# Mutations in a minibinder designed against a putative DNA polymerase beta subunit

The target is a putative DNA polymerase beta subunit from Planctomycetota.

Target sequence: MTRKERFYTVIESNKEYLRELGVISIGIFGSVVRGEDSEHSDYDILVELKKEEKTFRAFTSLCDFLEKNLGNNYELITKESLSPHIGPHRLEEIENVKITS

Starting binder: SEAEELEREAEALIRENPEIYLKHVRAYVAQLEGLLEEAEKMGDEEKVRLYREMIEALRRMIEKYQ

Predicted complex (target, then binder):
Amino acid sequence: MTRKERFYTVIESNKEYLRELGVISIGIFGSVVRGEDSEHSDYDILVELKKEEKTFRAFTSLCDFLEKNLGNNYELITKESLSPHIGPHRLEEIENVKITS
Amino acid sequence: SEAEELEREAEALIRENPEIYLKHVRAYVAQLEGLLEEAEKMGDEEKVRLYREMIEALRRMIEKYQ
């Protein structure tokens, strides 16, 4: 199972929990999405949270979930933290999973 | 205050596992910085003040335990 396939399996199997956390969408970009990853590569994960769920508790719960299911080799980035100069380039390659409409 | 409560919650987690929770706190600060920028653009002075207080509280925790 590729790291990309593992990501999707984990997300698709846990959509209800992610919805409860307030996740609107969650996706990967970077080396994993391009198929350029190694076993040492981080997952580069972009998440969008509902306005009312941009809390520390929701954020840390999501991080704990990711560590439990994907291990410690990930970087979690929110849409709000993307640089205006860099963010658009990363978004061009992102593969998103919609959690909440 | 909300910032004081956040500081207590963050410190408790960092003390439990600093390697893991310093990473989480740094990532959350990045989210707050984005939210602050949005609030500044919208002129929401109450949120600007809140997000600045929260960011400062968490940066103190990062500096303390790094």
């Amino acid at each position: 199972m590729t790291r990309k396939e593992r990501f999707y399996t984990v997300i698709e199997s846990n959509k209800e929990y992610l919805r409860e956390l307030g996740v609107i969408s969650i996706g990967i970009f970077g080396s994993v999405v391009r198929g350029e990853d190694s076993e040492h590569s981080d997952y580069d994960i972009l998440v969008e949270l509902k306005k009312e769920e941009k809390t520390f508790r929701a954020f840390t719960s999501l991080c704990d979930f990711l560590e439990k299911n994907l291990g410690n080799n990930y970087e979690l980035i929110t849409k709000e933290s993307l640089s205006p100069h860099i963010g658009p380039h990363r978004l061009e390659e992102i593969e998103n999973v919609k959690i909440t409409s | 205050s909300e910032a004081e409560e956040l500081e207590r919650e963050a410190e408790a987690l960092i003390r439990e596992n600093p390697e893991i929770y310093l990473k989480h706190v740094r990532a959350y600060v990045a989210q707050l910085e984005g939210l602050l920028e949005e609030a500044e653009k919208m002129g929401d002075e109450e949120k600007v003040r809140l997000y600045r207080e929260m960011i400062e509280a968490l940066r103190r925790m990062i500096e303390k335990y790094q």

All structures and binding effects described here come from computation, not experiment.

Mutant 1. With leucine in place of Ile20 and histidine in place of Tyr28, the binder comes out behind the starting design, which remains the template. Its Tyr28 lies against target Thr55, Phe56 and Phe59 and hydrogen-bonds to the backbone of Lys54 and Phe56, whereas Ile20 only grazes target Glu67. The mutant cannot be placed reliably. Histidine's smaller, more polar ring is the likelier cause, though the mutations are not separated.

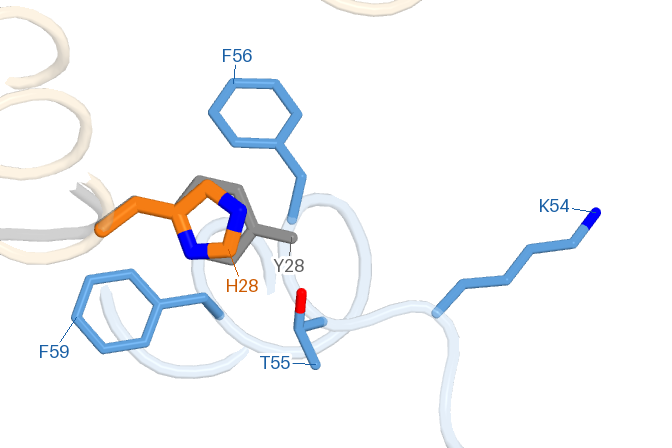
Histidine in place of binder Tyr28 near target Lys54, Thr55, Phe56 and Phe59, with the old side chain gray, the new one orange and target residues blue. The close-ups each come from a single predicted structure, whose polar contacts are dashed; some don't hold up in repeat predictions, and the text doesn't count them.

Mutant 2. Phenylalanine in place of Gln31, on the binder's second helix, improves the modelled interface, and this mutant becomes the template. Glutamine rests against target Thr78, while the ring also reaches Lys54 and Glu80, probably covering the nonpolar parts of their side chains. Binder Tyr21 also settles against target Asp64.

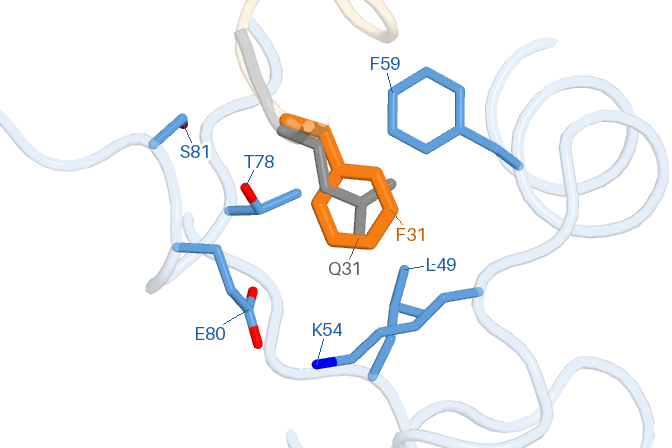
Phenylalanine in place of binder Gln31, with target Lys54, Thr78 and Glu80.

Mutant 3. Proline in place of Glu9 and leucine in place of Phe31 leave the prediction essentially level, and the template stays. On the first helix, proline retains little of glutamate's contact with target Phe56. Leucine keeps target Thr78 and Glu80 and trades Lys54 for Phe59, suggesting that a sizeable aliphatic group can serve here.

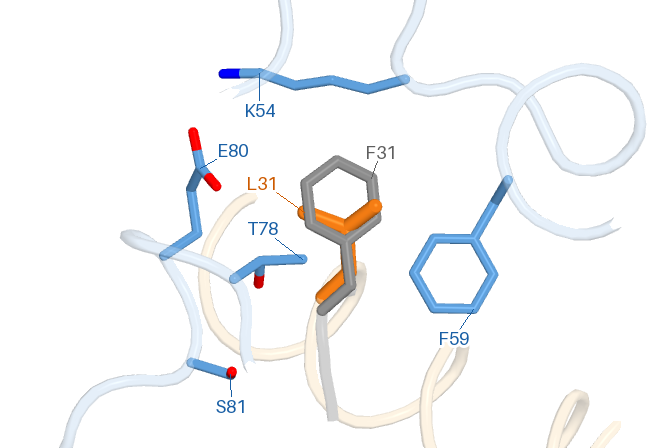
Leucine in place of binder Phe31, with target Lys54, Phe59, Thr78 and Glu80.

Mutant 4. The modelled interface deteriorates with phenylalanine in place of Leu6. Both side chains meet target Phe56, but binder Glu9 now loses Phe56, Tyr21 no longer rests on target Asp64, and Tyr28 loses its bond to the target's Lys54 backbone. A new salt bridge from binder Glu38 to target Lys51 does not compensate. The bulkier ring may disturb the fit around Phe56.

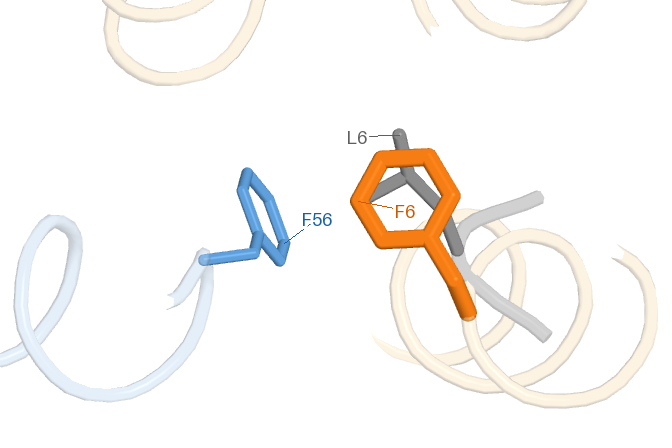
Phenylalanine in place of binder Leu6, beside target Phe56.

Mutant 5. Glutamine in place of Tyr28 and tryptophan in place of Leu35 put the binder far behind in the prediction, with no dependable binding position. Glutamine offers no ring to target Phe56 and Phe59, and tryptophan may be too large where leucine meets target Glu80. Either could be responsible.

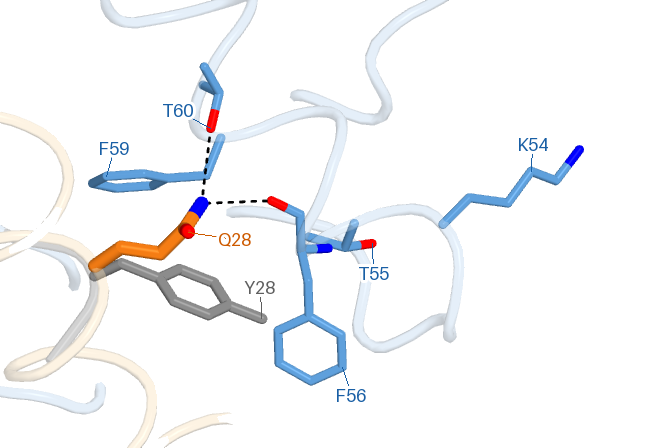
Glutamine in place of binder Tyr28, with target Thr55, Phe56 and Phe59.

Mutant 6. With phenylalanine in place of Lys23 and glutamate in place of Phe31, the modelled interface deteriorates sharply. Lysine hydrogen-bonds to the backbone of target Asn72 and Tyr74, which a phenyl ring cannot do, and the replacement only brushes Glu67 and Tyr74. Glutamate bonds to target Thr78 and Ser81 but gives up the ring's packing, and its charge probably sits poorly near target Glu80.

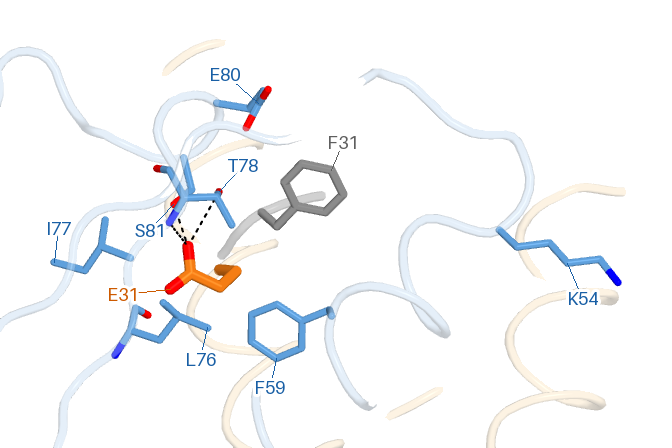
Glutamate in place of binder Phe31, with target Thr78, Glu80 and Ser81.

Mutant 7. A binder carrying valine in place of Ala30 and methionine in place of Gly34 comes out behind in the prediction. Both original residues just skim target Ser81. Methionine now leans on that serine, while valine makes no lasting contact. These contacts do not explain the decline.

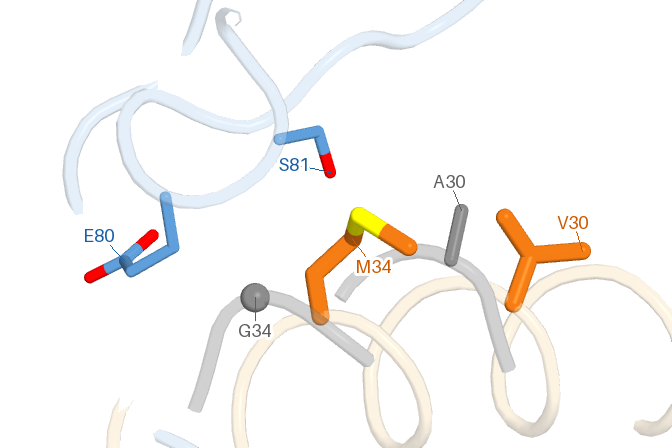
Valine and methionine in place of binder Ala30 and Gly34, near target Glu80 and Ser81.

Mutant 8. Lysine in place of Glu9, together with isoleucine in place of Ala10, makes the modelled interface deteriorate. Lysine leaves target Phe56 and brings a positive charge close to target Arg57. Isoleucine still touches Phe56, but binder Leu13 no longer does, and binder Tyr21 loses its hydrogen bond to target Asp64. Repulsion and crowding may both contribute.

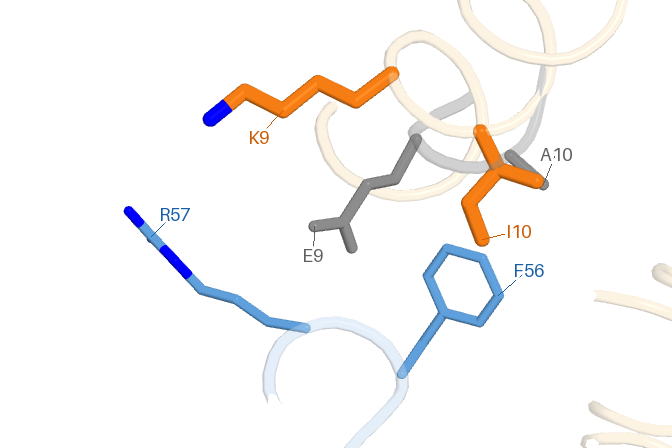
Lysine and isoleucine in place of binder Glu9 and Ala10, with target Phe56 and Arg57.

Mutant 9. Given tyrosine in place of Ile20 and leucine in place of Tyr28, the binder falls far behind in the prediction. In the template, Ile20 lies against target Glu67 and Tyr28 against target Thr55, Phe56 and Phe59, but the mutant's placement is too uncertain to assign contacts. Hydrophobicity alone may not suffice at position 28, although the second mutation clouds that reading.

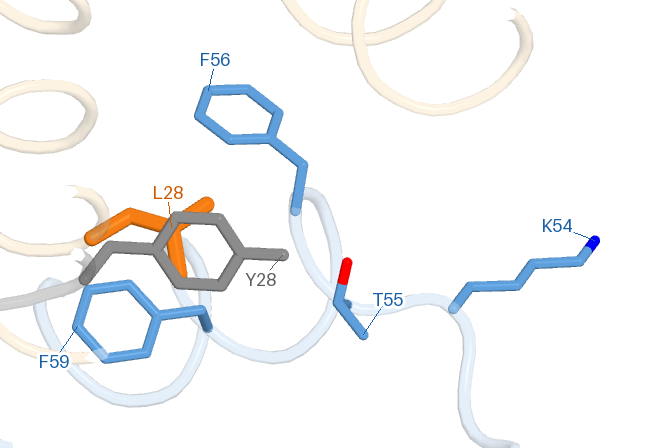
Leucine in place of binder Tyr28, with target Thr55, Phe56 and Phe59.

Mutant 10. The modelled interface deteriorates greatly with tryptophan in place of Val25 and glycine in place of Phe31. Tryptophan keeps valine's contact with target Phe56. Glycine, lacking a side chain, loses target Lys54 and hardly reaches Thr78 or Glu80. The vacated space is a plausible cause, and glycine may also loosen the helix.

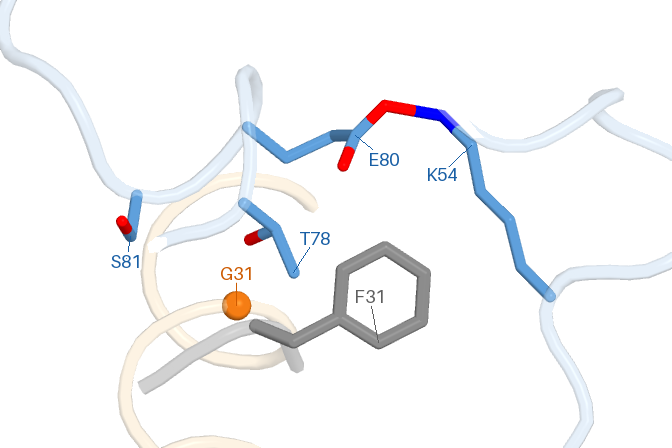
Glycine in place of binder Phe31, with target Lys54, Thr78 and Glu80.

Mutant 11. Valine in place of Glu9 and glutamate in place of Phe31 leave the binder far behind in the prediction. Valine touches target Phe56 and Arg57. Glutamate meets target Phe59 and hydrogen-bonds to Ser81, but the ring's packing against Lys54, Thr78 and Glu80 is gone. This echoes mutant 6 with a different accompanying mutation, suggesting that an acid is ill suited to position 31.

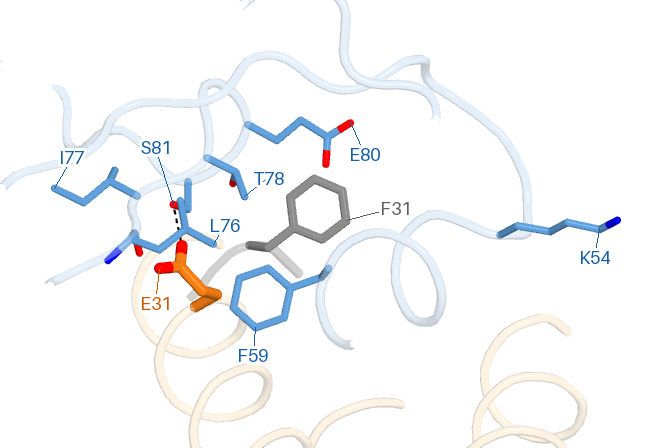
Glutamate in place of binder Phe31, with target Phe59, Glu80 and Ser81.

Mutant 12. With phenylalanine in place of Tyr21 and glutamate in place of Lys47, the modelled interface deteriorates. Removing the hydroxyl removes the hydrogen bond to target Asp64, and the ring loses steady contact. On the third helix, glutamate relieves a like-charge pairing with target Lys51 but scarcely touches it. The lost bond may outweigh that relief.

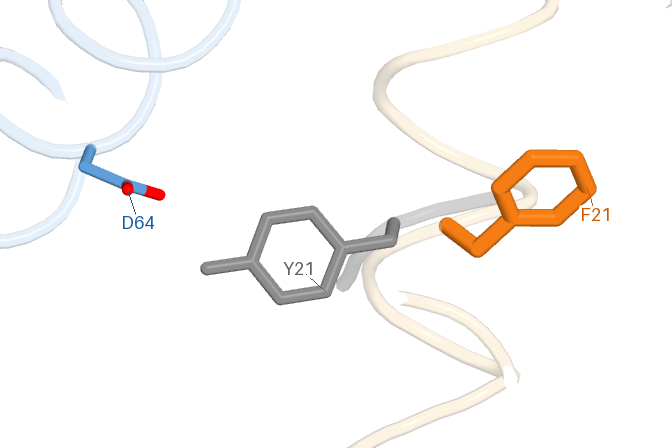
Phenylalanine in place of binder Tyr21, near target Asp64.

Mutant 13. Glycine in place of Asn17 and aspartate in place of Ala27 make no appreciable difference to the prediction, so neither is kept. Position 17, in a binder loop, has no lasting target contact either way. Aspartate touches target Phe59 as alanine does, though binder Lys23 loses its bond to the target's Asn72 backbone.

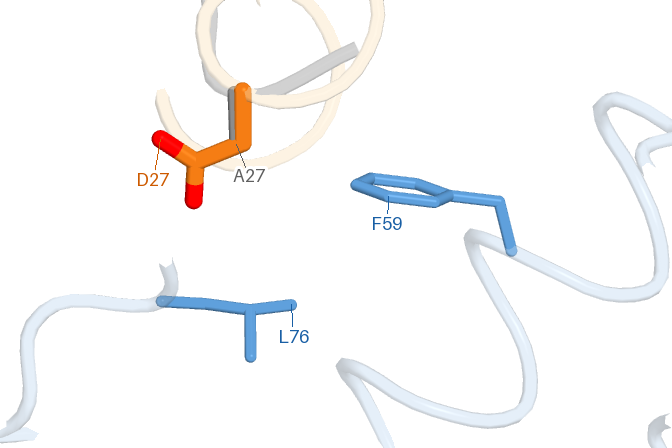
Aspartate in place of binder Ala27, with target Phe59 and Leu76.

Mutant 14. Glutamine in place of Glu16 and proline in place of Ala30 bring the binder out ahead in the prediction, making it the new template. Position 16 stays clear of the target, and proline only skims target Glu80 and Ser81. Binder Phe31, however, gains target Leu49 and Phe59, while binder Ile20 leaves target Glu67 and Tyr28 loses its bond to the target's Lys54 backbone. Proline may bend the helix and seat Phe31 more deeply, but its effect is not isolated.

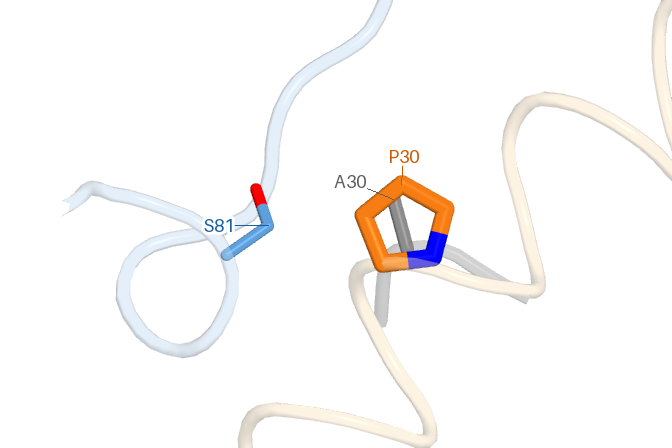
Proline in place of binder Ala30, near target Ser81.

Mutant 15. Isoleucine in place of Tyr28 makes the modelled interface deteriorate severely. It still touches target Phe56 and Phe59 but loses Thr55 and the bond to the Phe56 backbone. The binder shifts, and its Lys23 lets go of target Asn72. This single mutation suggests that a short, branched side chain cannot stand in for the broad ring.

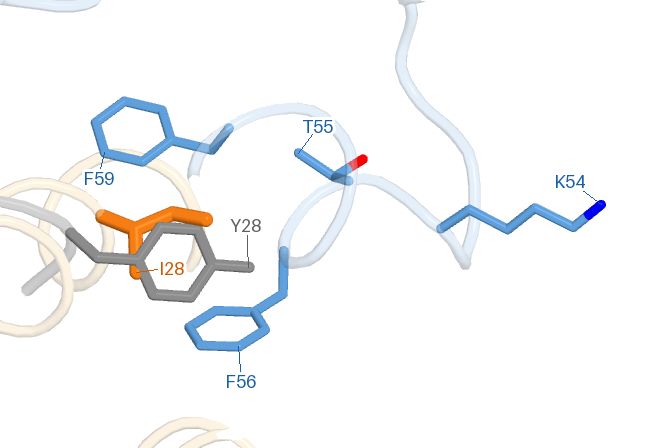
Isoleucine in place of binder Tyr28, with target Thr55, Phe56 and Phe59.

Mutant 16. A binder with methionine in place of Ala27 and threonine in place of Tyr28 comes out far behind in the prediction. Methionine extends beyond target Phe59 to Cys63, Tyr74 and Leu76. Threonine, like isoleucine, loses target Thr55 and the backbone bond, and binder Phe31 loses target Leu49 and Glu80. The added packing apparently cannot make up for the missing ring.

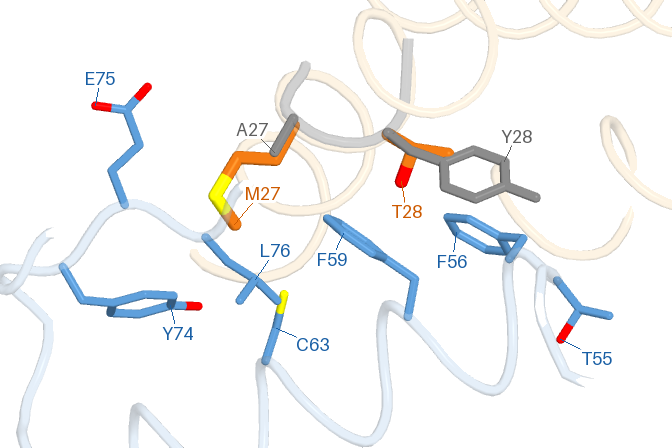
Methionine and threonine in place of binder Ala27 and Tyr28, with target Phe56, Phe59, Cys63, Tyr74 and Leu76.

Mutant 17. With tyrosine in place of His24 and phenylalanine in place of Tyr28, the modelled interface improves, and both mutations are kept. Histidine touches target Cys63 and bonds to Glu67, whereas the longer tyrosine lies along Thr60, Cys63 and Asp64, hydrogen-bonding to Asp64 and the Cys63 backbone. Phenylalanine gives up the backbone bond but retains target Thr55, Phe56 and Phe59, suggesting that the ring matters more than the hydroxyl. The share of each mutation is unknown.

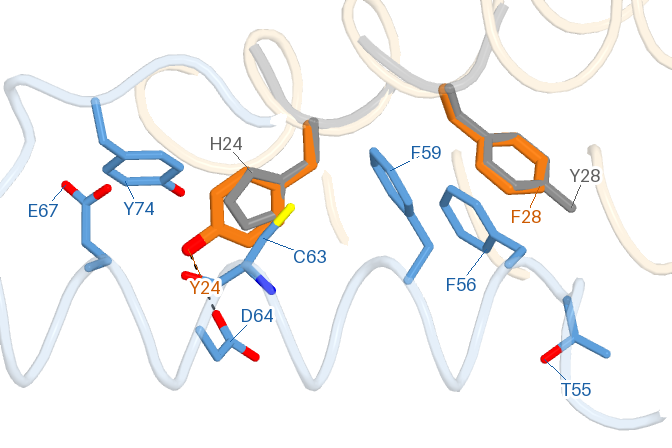
Tyrosine and phenylalanine in place of binder His24 and Tyr28, with target Thr55, Phe56, Phe59, Cys63, Asp64 and Glu67.

Mutant 17 is the best design overall. It has a confidently modelled interface and is far ahead of the starting binder in the prediction, carrying Gln16, Tyr24, Phe28, Pro30 and Phe31.

Final binder: SEAEELEREAEALIRQNPEIYLKYVRAFVPFLEGLLEEAEKMGDEEKVRLYREMIEALRRMIEKYQ

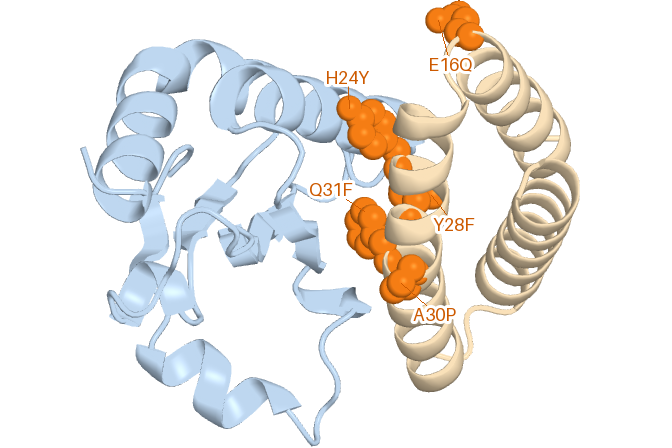
The final complex, with the target pale blue, the binder pale orange and side chains that differ from the start as orange spheres.

The predictions favor a binder that surrounds target Phe56 and Phe59. Binder position 28 calls for phenylalanine or tyrosine, since every mutant with another residue there falls behind. Position 31 needs a large hydrophobic side chain against target Leu49, Lys54, Phe59, Thr78 and Glu80. Phenylalanine is favored and leucine appears tolerated, while glutamate and glycine are best avoided.

Binder Leu6, Glu9, Ala10, Leu13 and Val25 enclose target Phe56, and the predictions discourage extra bulk at position 6 and, less certainly, a positive charge at position 9 beside target Arg57. At the polar edge they favor hydrogen-bond donors, with binder Lys23 reaching the target's Asn72 backbone and binder Tyr24 reaching target Cys63 and Asp64.